# Editing a minibinder against a molybdopterin synthase sulfur carrier subunit

The target is the molybdopterin synthase sulfur carrier subunit from unclassified candidate division NC10.

Target sequence: MGSLVRVRLFAPFDRLCGRRDVVAEFSGTPRLADVLLRLVEQHPALGGYILKRTGHGPVDFENYFLACVGETIVLPEDMIPDGTEVKLFVPHAGG

Starting binder: SKSRAERIKNALINFLLPKKEDGEKIFKNLEESYKKTKDKSKEEQIEEIKKVLEKGAEKNPELKIYLEYEELILIIKNLLKLIIN

The predicted pose of the binder on its target:
Amino acid sequence: MGSLVRVRLFAPFDRLCGRRDVVAEFSGTPRLADVLLRLVEQHPALGGYILKRTGHGPVDFENYFLACVGETIVLPEDMIPDGTEVKLFVPHAGG
Amino acid sequence: SKSRAERIKNALINFLLPKKEDGEKIFKNLEESYKKTKDKSKEEQIEEIKKVLEKGAEKNPELKIYLEYEELILIIKNLLKLIIN
């Protein structure tokens, strides 16, 4: 019925959250966008890396991070099945 | 499908370095290296990708992150394979 998604955090996300893994629960099968929004809700420090600054309206995602399942890049609209591990990599932090 | 591959390529380019132009240069070097090694072993392809990133990191230290995570190297390899197919 519900879904568990594990997000593996690579540097510096792991330092920002104080842990290398975050588990999120969903009532159905989430999209990556849903996983990312839940992650930012749980760990607001990630917001600047994941969410675009917008004045108002729907949430928009930047291309500042890379999200992967296995060895494949996943996009915000992709469905993330129960038991999936999503790897989250920070982009260039200091340019 | 080719729209998806292009979106994934752009996601990687935007991720590689802060300036898109610089990320595109690194990606082009990766693409050229892969073309020369596409018929080589997986291990040789990975090593060539690492060499491109190591060389790029001399000018753009941010690229060192990829060398810390084998998963990122594999993702790059698989993306290059998808694009060049």

All structures and binding effects described here are computed, not measured.

## Trial 1

The edit is Y69->H. This binder loop tyrosine rests against target F10 and hydrogen-bonds to the backbone of target A11. Predicted affinity is about unchanged, so the starting design remains the reference, the running best on which edits are made. Histidine loses the hydrogen bond but touches target F10 and F89, suggesting that another flat ring can serve here.

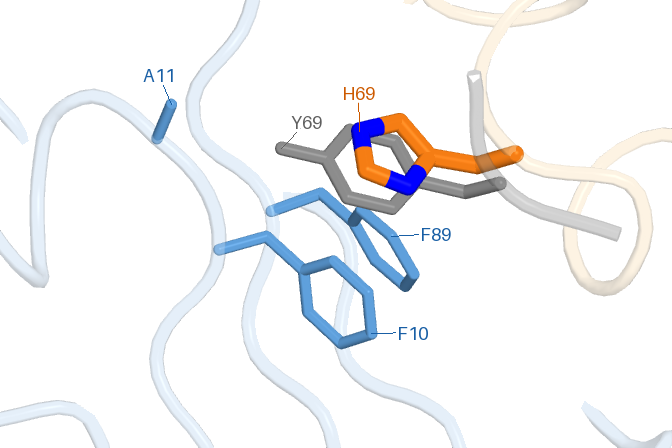
Y69->H beside target F10, A11 and F89, with the old side chain gray, the new one orange and target residues blue. Only one of the repeated predictions is pictured each time, with dashes for its possible hydrogen bonds; the text counts only contacts that most of the models share.

## Trial 2

E62->Q removes the charge from a helix 4 glutamate that leans on target H92. The predicted effect is neutral, and the edit is not kept. Glutamine only grazes H92, so that contact probably contributes little.

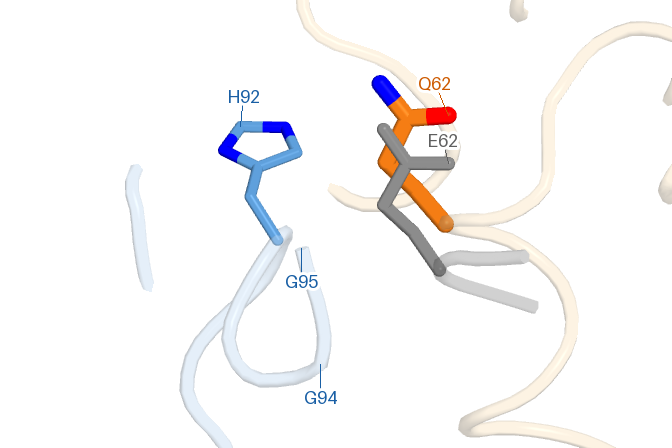
E62->Q near target H92, G94 and G95.

## Trial 3

This trial combines R7->K, N14->F, F15->I and Y69->K. Binder R7 touches target L75 and forms a salt bridge with E77, N14 brushes target N63, F15 lies on target F65, L66, F89, V90 and P91, and Y69 meets target F10 and A11.

Predicted affinity decreases sharply, and the set is dropped. The binder cannot be placed reliably, so there are no new contacts to read. Disturbing both hydrophobic sites at once may be too much, but no single edit can be blamed.

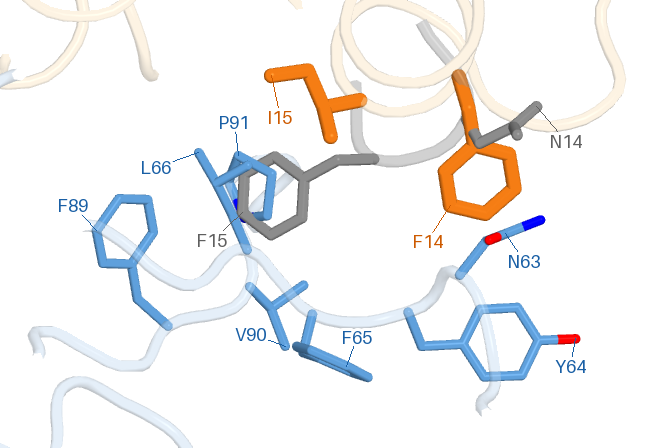
F15->I and N14->F with target N63, F65, L66, F89 and P91.

## Trial 4

The edits are R4->M, R7->S, L72->R and L74->I. The binder's arginines flank target L75, with R4 pairing with target D78 and R7 with E77. On helix 5, L72 touches target F89 and L74 touches target E71.

The variant underperforms badly in silico and is discarded. Its binding mode is uncertain. Removing both salt bridges and placing a charge beside target F89 are plausible causes, though they are not separated here.

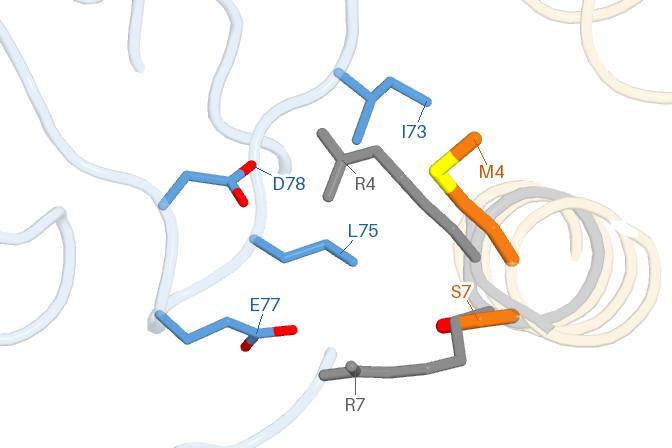
R4->M and R7->S, overlaid on the reference pose, near target L75, E77 and D78.

## Trial 5

L74->K replaces the binder leucine lying against target E71. The edit is expected to enhance affinity and becomes part of the reference. Lysine keeps the same contact. No salt bridge is seen, but a positive side chain probably suits an acidic neighbor better than a greasy one does.

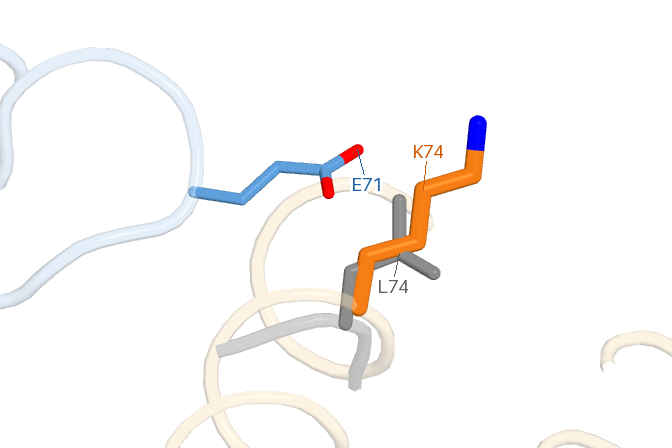
L74->K next to target E71.

## Trial 6

L72->M changes the binder residue resting on target F89. The result is a poorer predicted binder, so leucine stays. Methionine still reaches F89, but helix 1 contacts shift: binder A11 gains target F61, while I8 loses target L75 and N14 loses target N63. The longer, more flexible side chain may seat the binder slightly differently.

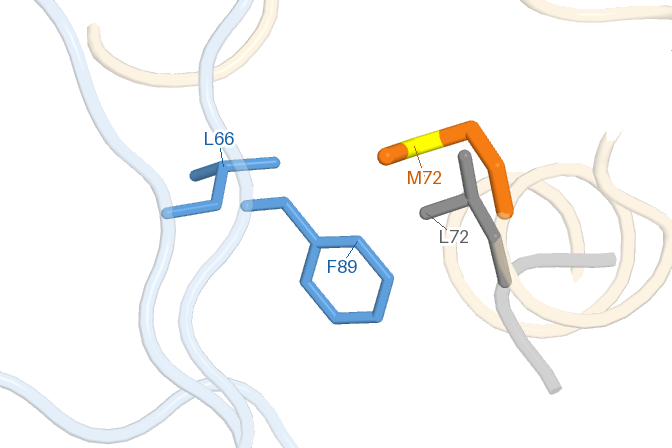
L72->M with target L66 and F89.

## Trial 7

R4->V puts a small, branched residue where binder arginine touches target L75 and pairs with D78. The predicted effect is strongly negative, and R4 is retained. No dependable complex emerges. Valine has neither the reach nor the charge to engage D78, and this lone edit points to position 4 as an anchor.

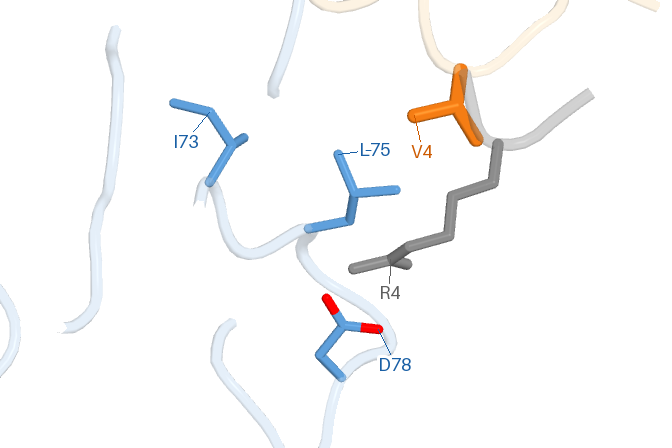
R4->V near target I73, L75 and D78.

## Trial 8

R4->I gives the same binder position, beside target L75 and D78, a somewhat larger hydrophobic group. Predicted affinity falls steeply, and the reference stands. Again the binder has no trustworthy placement. Extra nonpolar surface apparently cannot replace the salt bridge, and branching close to the backbone may also strain the helix.

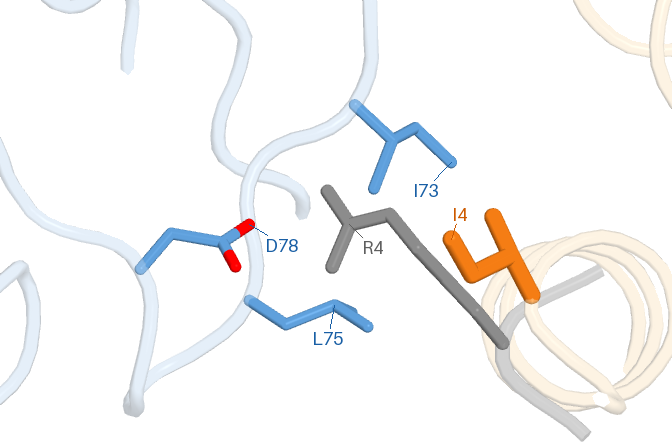
R4->I near target I73, L75 and D78.

## Trial 9

I8->Q and Y66->K come together. Binder I8 sits against target I73 and L75, and Y66 against target P91. The pair outperforms the reference in silico and is carried forward.

Glutamine preserves the I73 and L75 contacts and adds a hydrogen bond to the I73 backbone, while K66 only skims P91. Satisfying a backbone group without giving up packing is an attractive explanation, although neither edit is tested alone.

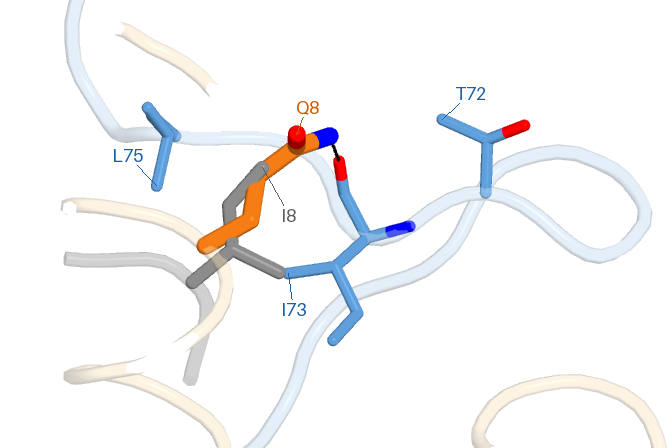
I8->Q with target T72, I73 and L75.

## Trial 10

The edits are R4->H and A11->N. Binder R4 contacts target L75 and D78, and A11 lightly touches target L66 and I73. Together they are expected to reduce affinity greatly, and neither is kept.

H4 loses the salt bridge and hardly reaches L75, while N11 grazes target N63 and L75. Binder Q8 loses its hydrogen bond and L75 contact, and F15 leaves target F89. New contacts at target P91 and H92 evidently do not compensate. A short, mostly neutral residue at position 4 fits the earlier losses, but N11 may contribute.

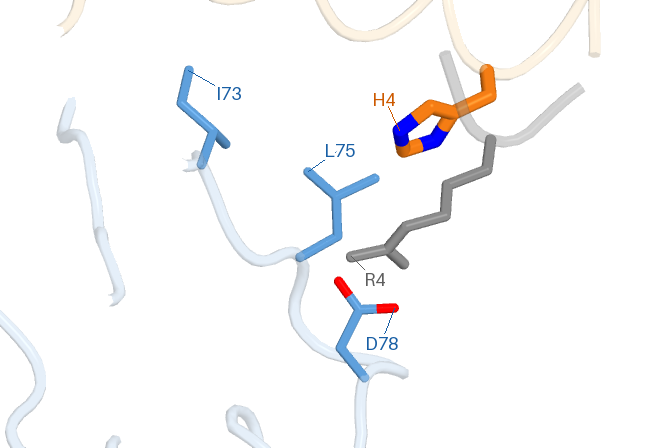
R4->H near target I73, L75 and D78.

## Trial 11

R4->K swaps one basic residue for another next to target L75 and D78. Predicted affinity holds steady, and the reference keeps arginine. Lysine reproduces both the L75 contact and the salt bridge. Set against valine and isoleucine, this suggests that the requirement is a positive charge on a long side chain.

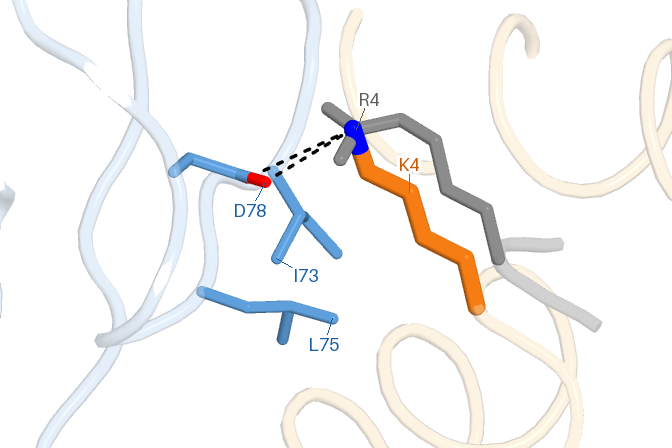
R4->K near target I73, L75 and D78.

## Trial 12

This trial makes E21->K, I65->E, I75->V and L82->K. Only binder I75 has lasting target contacts, with C68, E71, I73 and F89. The variant is a better predicted binder and becomes the reference.

V75 keeps C68, E71 and I73 but gives up F89. E65 brushes target H92, K21 and K82 stay clear of the target, and binder Y69 loses its backbone hydrogen bond. These contacts do not explain the gain. A better fit for valine, or more polar residues outside the interface, could be responsible.

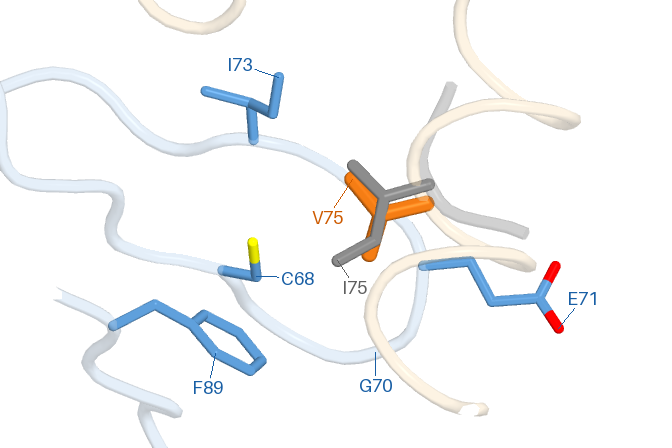
I75->V with target C68, E71, I73 and F89.

## Trial 13

V75->K introduces a charge where binder valine nestles against target C68, E71 and I73. Predicted affinity decreases substantially, so valine remains.

Lysine hydrogen-bonds to the backbone of target G70, but loses I73 and comes close to the positive target K87. Binder K74 also loses target E71. Repulsion and lost hydrophobic contact probably outweigh the added polar interactions, which include a salt bridge from binder E71 to target K87.

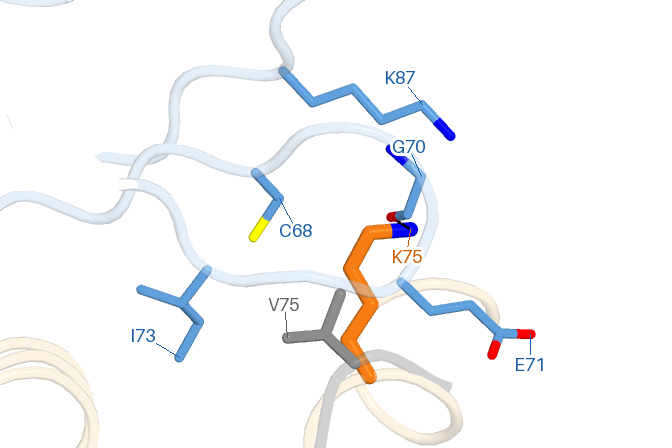
V75->K with target C68, G70, I73 and K87.

## Trial 14

The edits are R4->Y, F15->Y, E65->R and L72->N. Binder R4 pairs with target D78, F15 covers target L66, F89, V90 and P91, E65 grazes target H92, and L72 touches target F89. The combination underperforms by a wide margin in silico and is set aside.

Y4 touches L75 and hydrogen-bonds to D78, but has no charge. Y15 and R65 keep their predecessors' neighbors. N72 makes only faint contact with target F10 and F89, and binder Y69 loses both rings. The missing salt bridge and loosened aromatic patch are the likeliest causes.

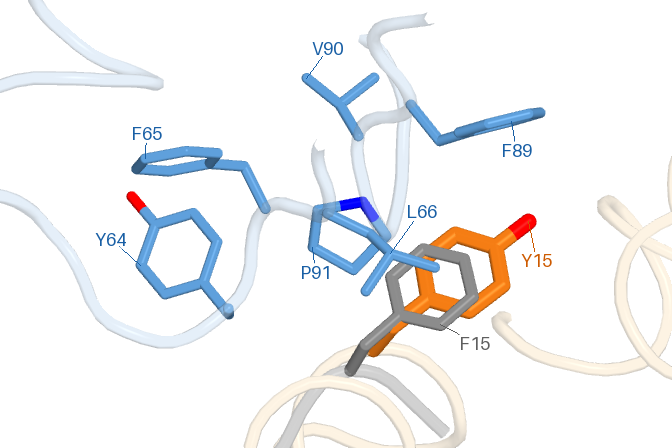
F15->Y with target L66, F89, V90 and P91.

## Trial 15

L79->I alters a helix 5 residue that just reaches target I73. There is no appreciable predicted effect, and leucine is kept. Isoleucine makes no persistent target contact, so this position appears peripheral.

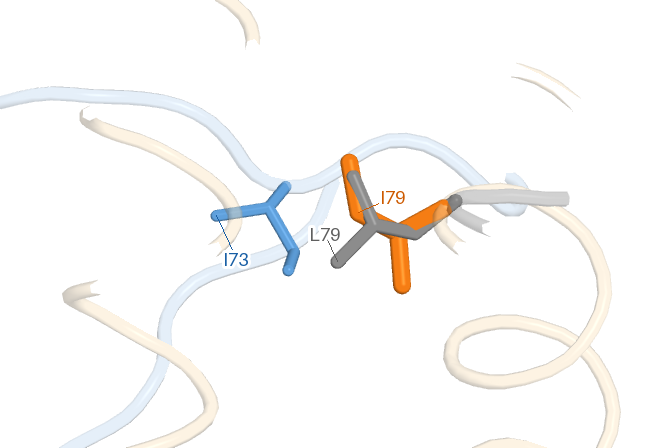
L79->I near target I73.

## Trial 16

K74->R is paired with L79->A. Binder K74 lies along target E71, and L79 is at the edge of target I73. The variant performs on a par with the reference in silico and is not adopted. Arginine forms a salt bridge with E71, and alanine still skims I73. Either the exposed bridge adds little, or the smaller residue at 79 offsets it.

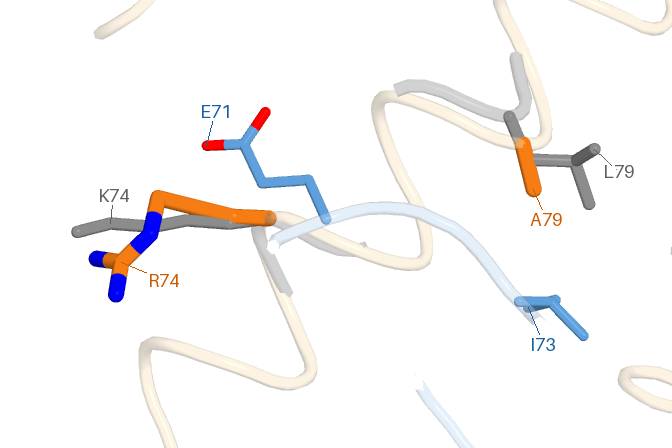
K74->R and L79->A with target E71 and I73.

## Trial 17

This trial combines Q8->K, E65->I, K66->F and K74->L. Binder Q8 touches target I73 and L75 and bonds to the I73 backbone. E65 and K66 brush target H92 and P91, respectively, and K74 meets target E71. The predicted effect is negative, leaving the reference unchanged.

K8 retains glutamine's contacts, I65 grazes target V90, F66 finds no stable partner, and L74 still touches E71. Reversing the edit from trial 5 probably costs something, and the hydrophobic groups at 65 and 66 gain almost no packing in return.

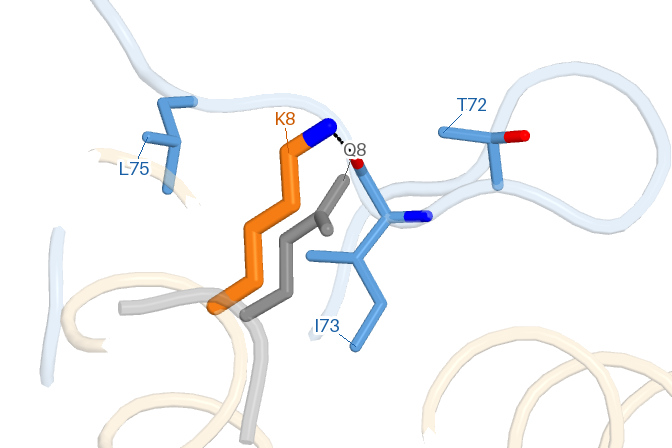
Q8->K with target T72, I73 and L75.

## Trial 18

F15->L shrinks the binder residue covering target L66, F89, V90 and P91. Predicted affinity increases, and the edit joins the reference. Leucine keeps all those neighbors, and binder R7 gains contact with target E62. The smaller side chain may let helix 1 settle more comfortably, and the patch does not seem to need an aromatic ring.

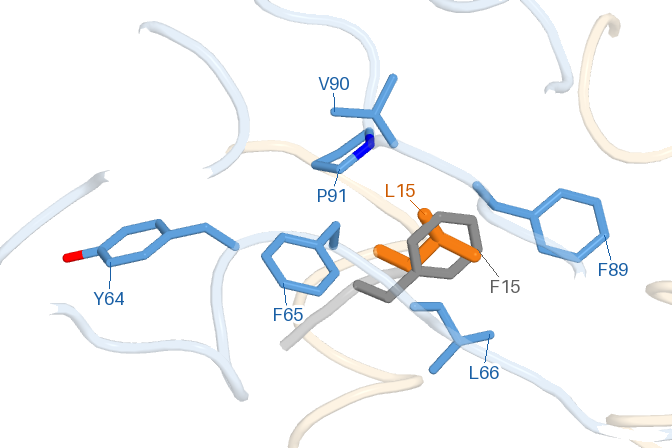
F15->L with target L66, F89, V90 and P91.

## Trial 19

The edits are R7->H, L12->F, Y69->F and K74->R. Binder R7 touches target L75 and bridges to target E62 and E77. L12 grazes target L66 and I73, Y69 lies on target F10 and F89, and K74 meets target E71. This is a much poorer predicted binder, and it is not kept.

H7 retains only L75, while the other new residues keep the old contacts. Binder R4 loses target L75, N14 loses its hydrogen bond to target N63, and L15 loses target F89. Removing the R7 salt bridges is the leading suspect, though the bulkier F12 could also displace helix 1.

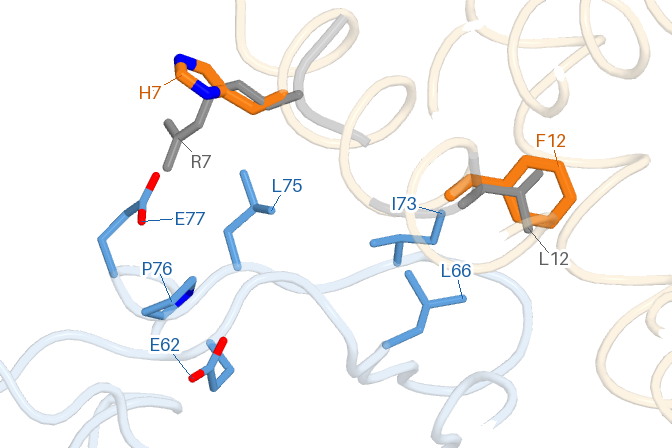
R7->H and L12->F with target E62, L66, I73, L75 and E77.

## What this target wants from a binder

The best design is the reference from trial 18, carrying I8->Q, F15->L, E21->K, I65->E, Y66->K, L74->K, I75->V and L82->K. It is a far better predicted binder than the start, and its interface is modelled with confidence.

Final binder: SKSRAERQKNALINLLLPKKKDGEKIFKNLEESYKKTKDKSKEEQIEEIKKVLEKGAEKNPELKEKLEYEELIKVIKNLLKKIIN

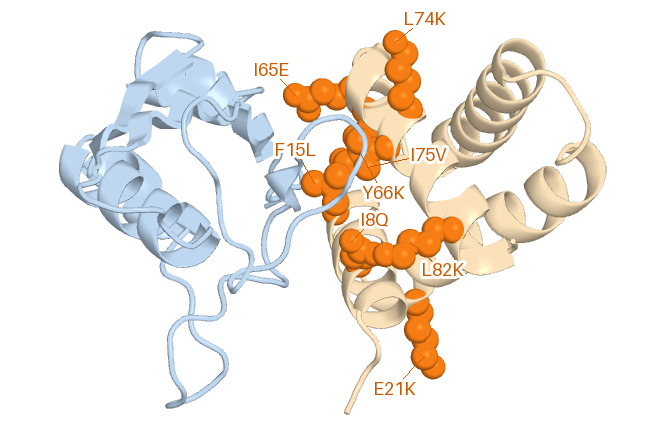
The final complex, with the target pale blue, the binder pale orange and side chains that differ from the start as orange spheres.

On helix 1, the predictions favor long, basic side chains facing the target's acidic residues. Binder position 4 needs arginine or lysine for target D78. R7 pairs with target E62 and E77, though it is never edited alone. Q8 combines packing with a bond to the target I73 backbone, and N14 hydrogen-bonds to target N63.

For the hydrophobic surface, they favor modestly sized residues: leucine at binder 15 against target L66, F89, V90 and P91, leucine at 72 against target F89, and valine at 75 against target C68 and I73. Tyrosine or histidine at 69 covers target F10 and F89.

Around target E71, the predictions prefer lysine to leucine at binder 74, with binder N78 bonding to that glutamate's backbone. Binder E71 pairs with target R8 throughout the best design's lineage of edits without itself being changed, so its importance is untested. Binder positions 62 and 79 look tolerant.

The predictions argue against uncharged residues at binder 4, methionine at 72, and a positive charge at 75 beside target K87. Less certainly, they discourage removing the charge at 7 or adding hydrophobic groups at 65 and 66, where there is little target surface to bury.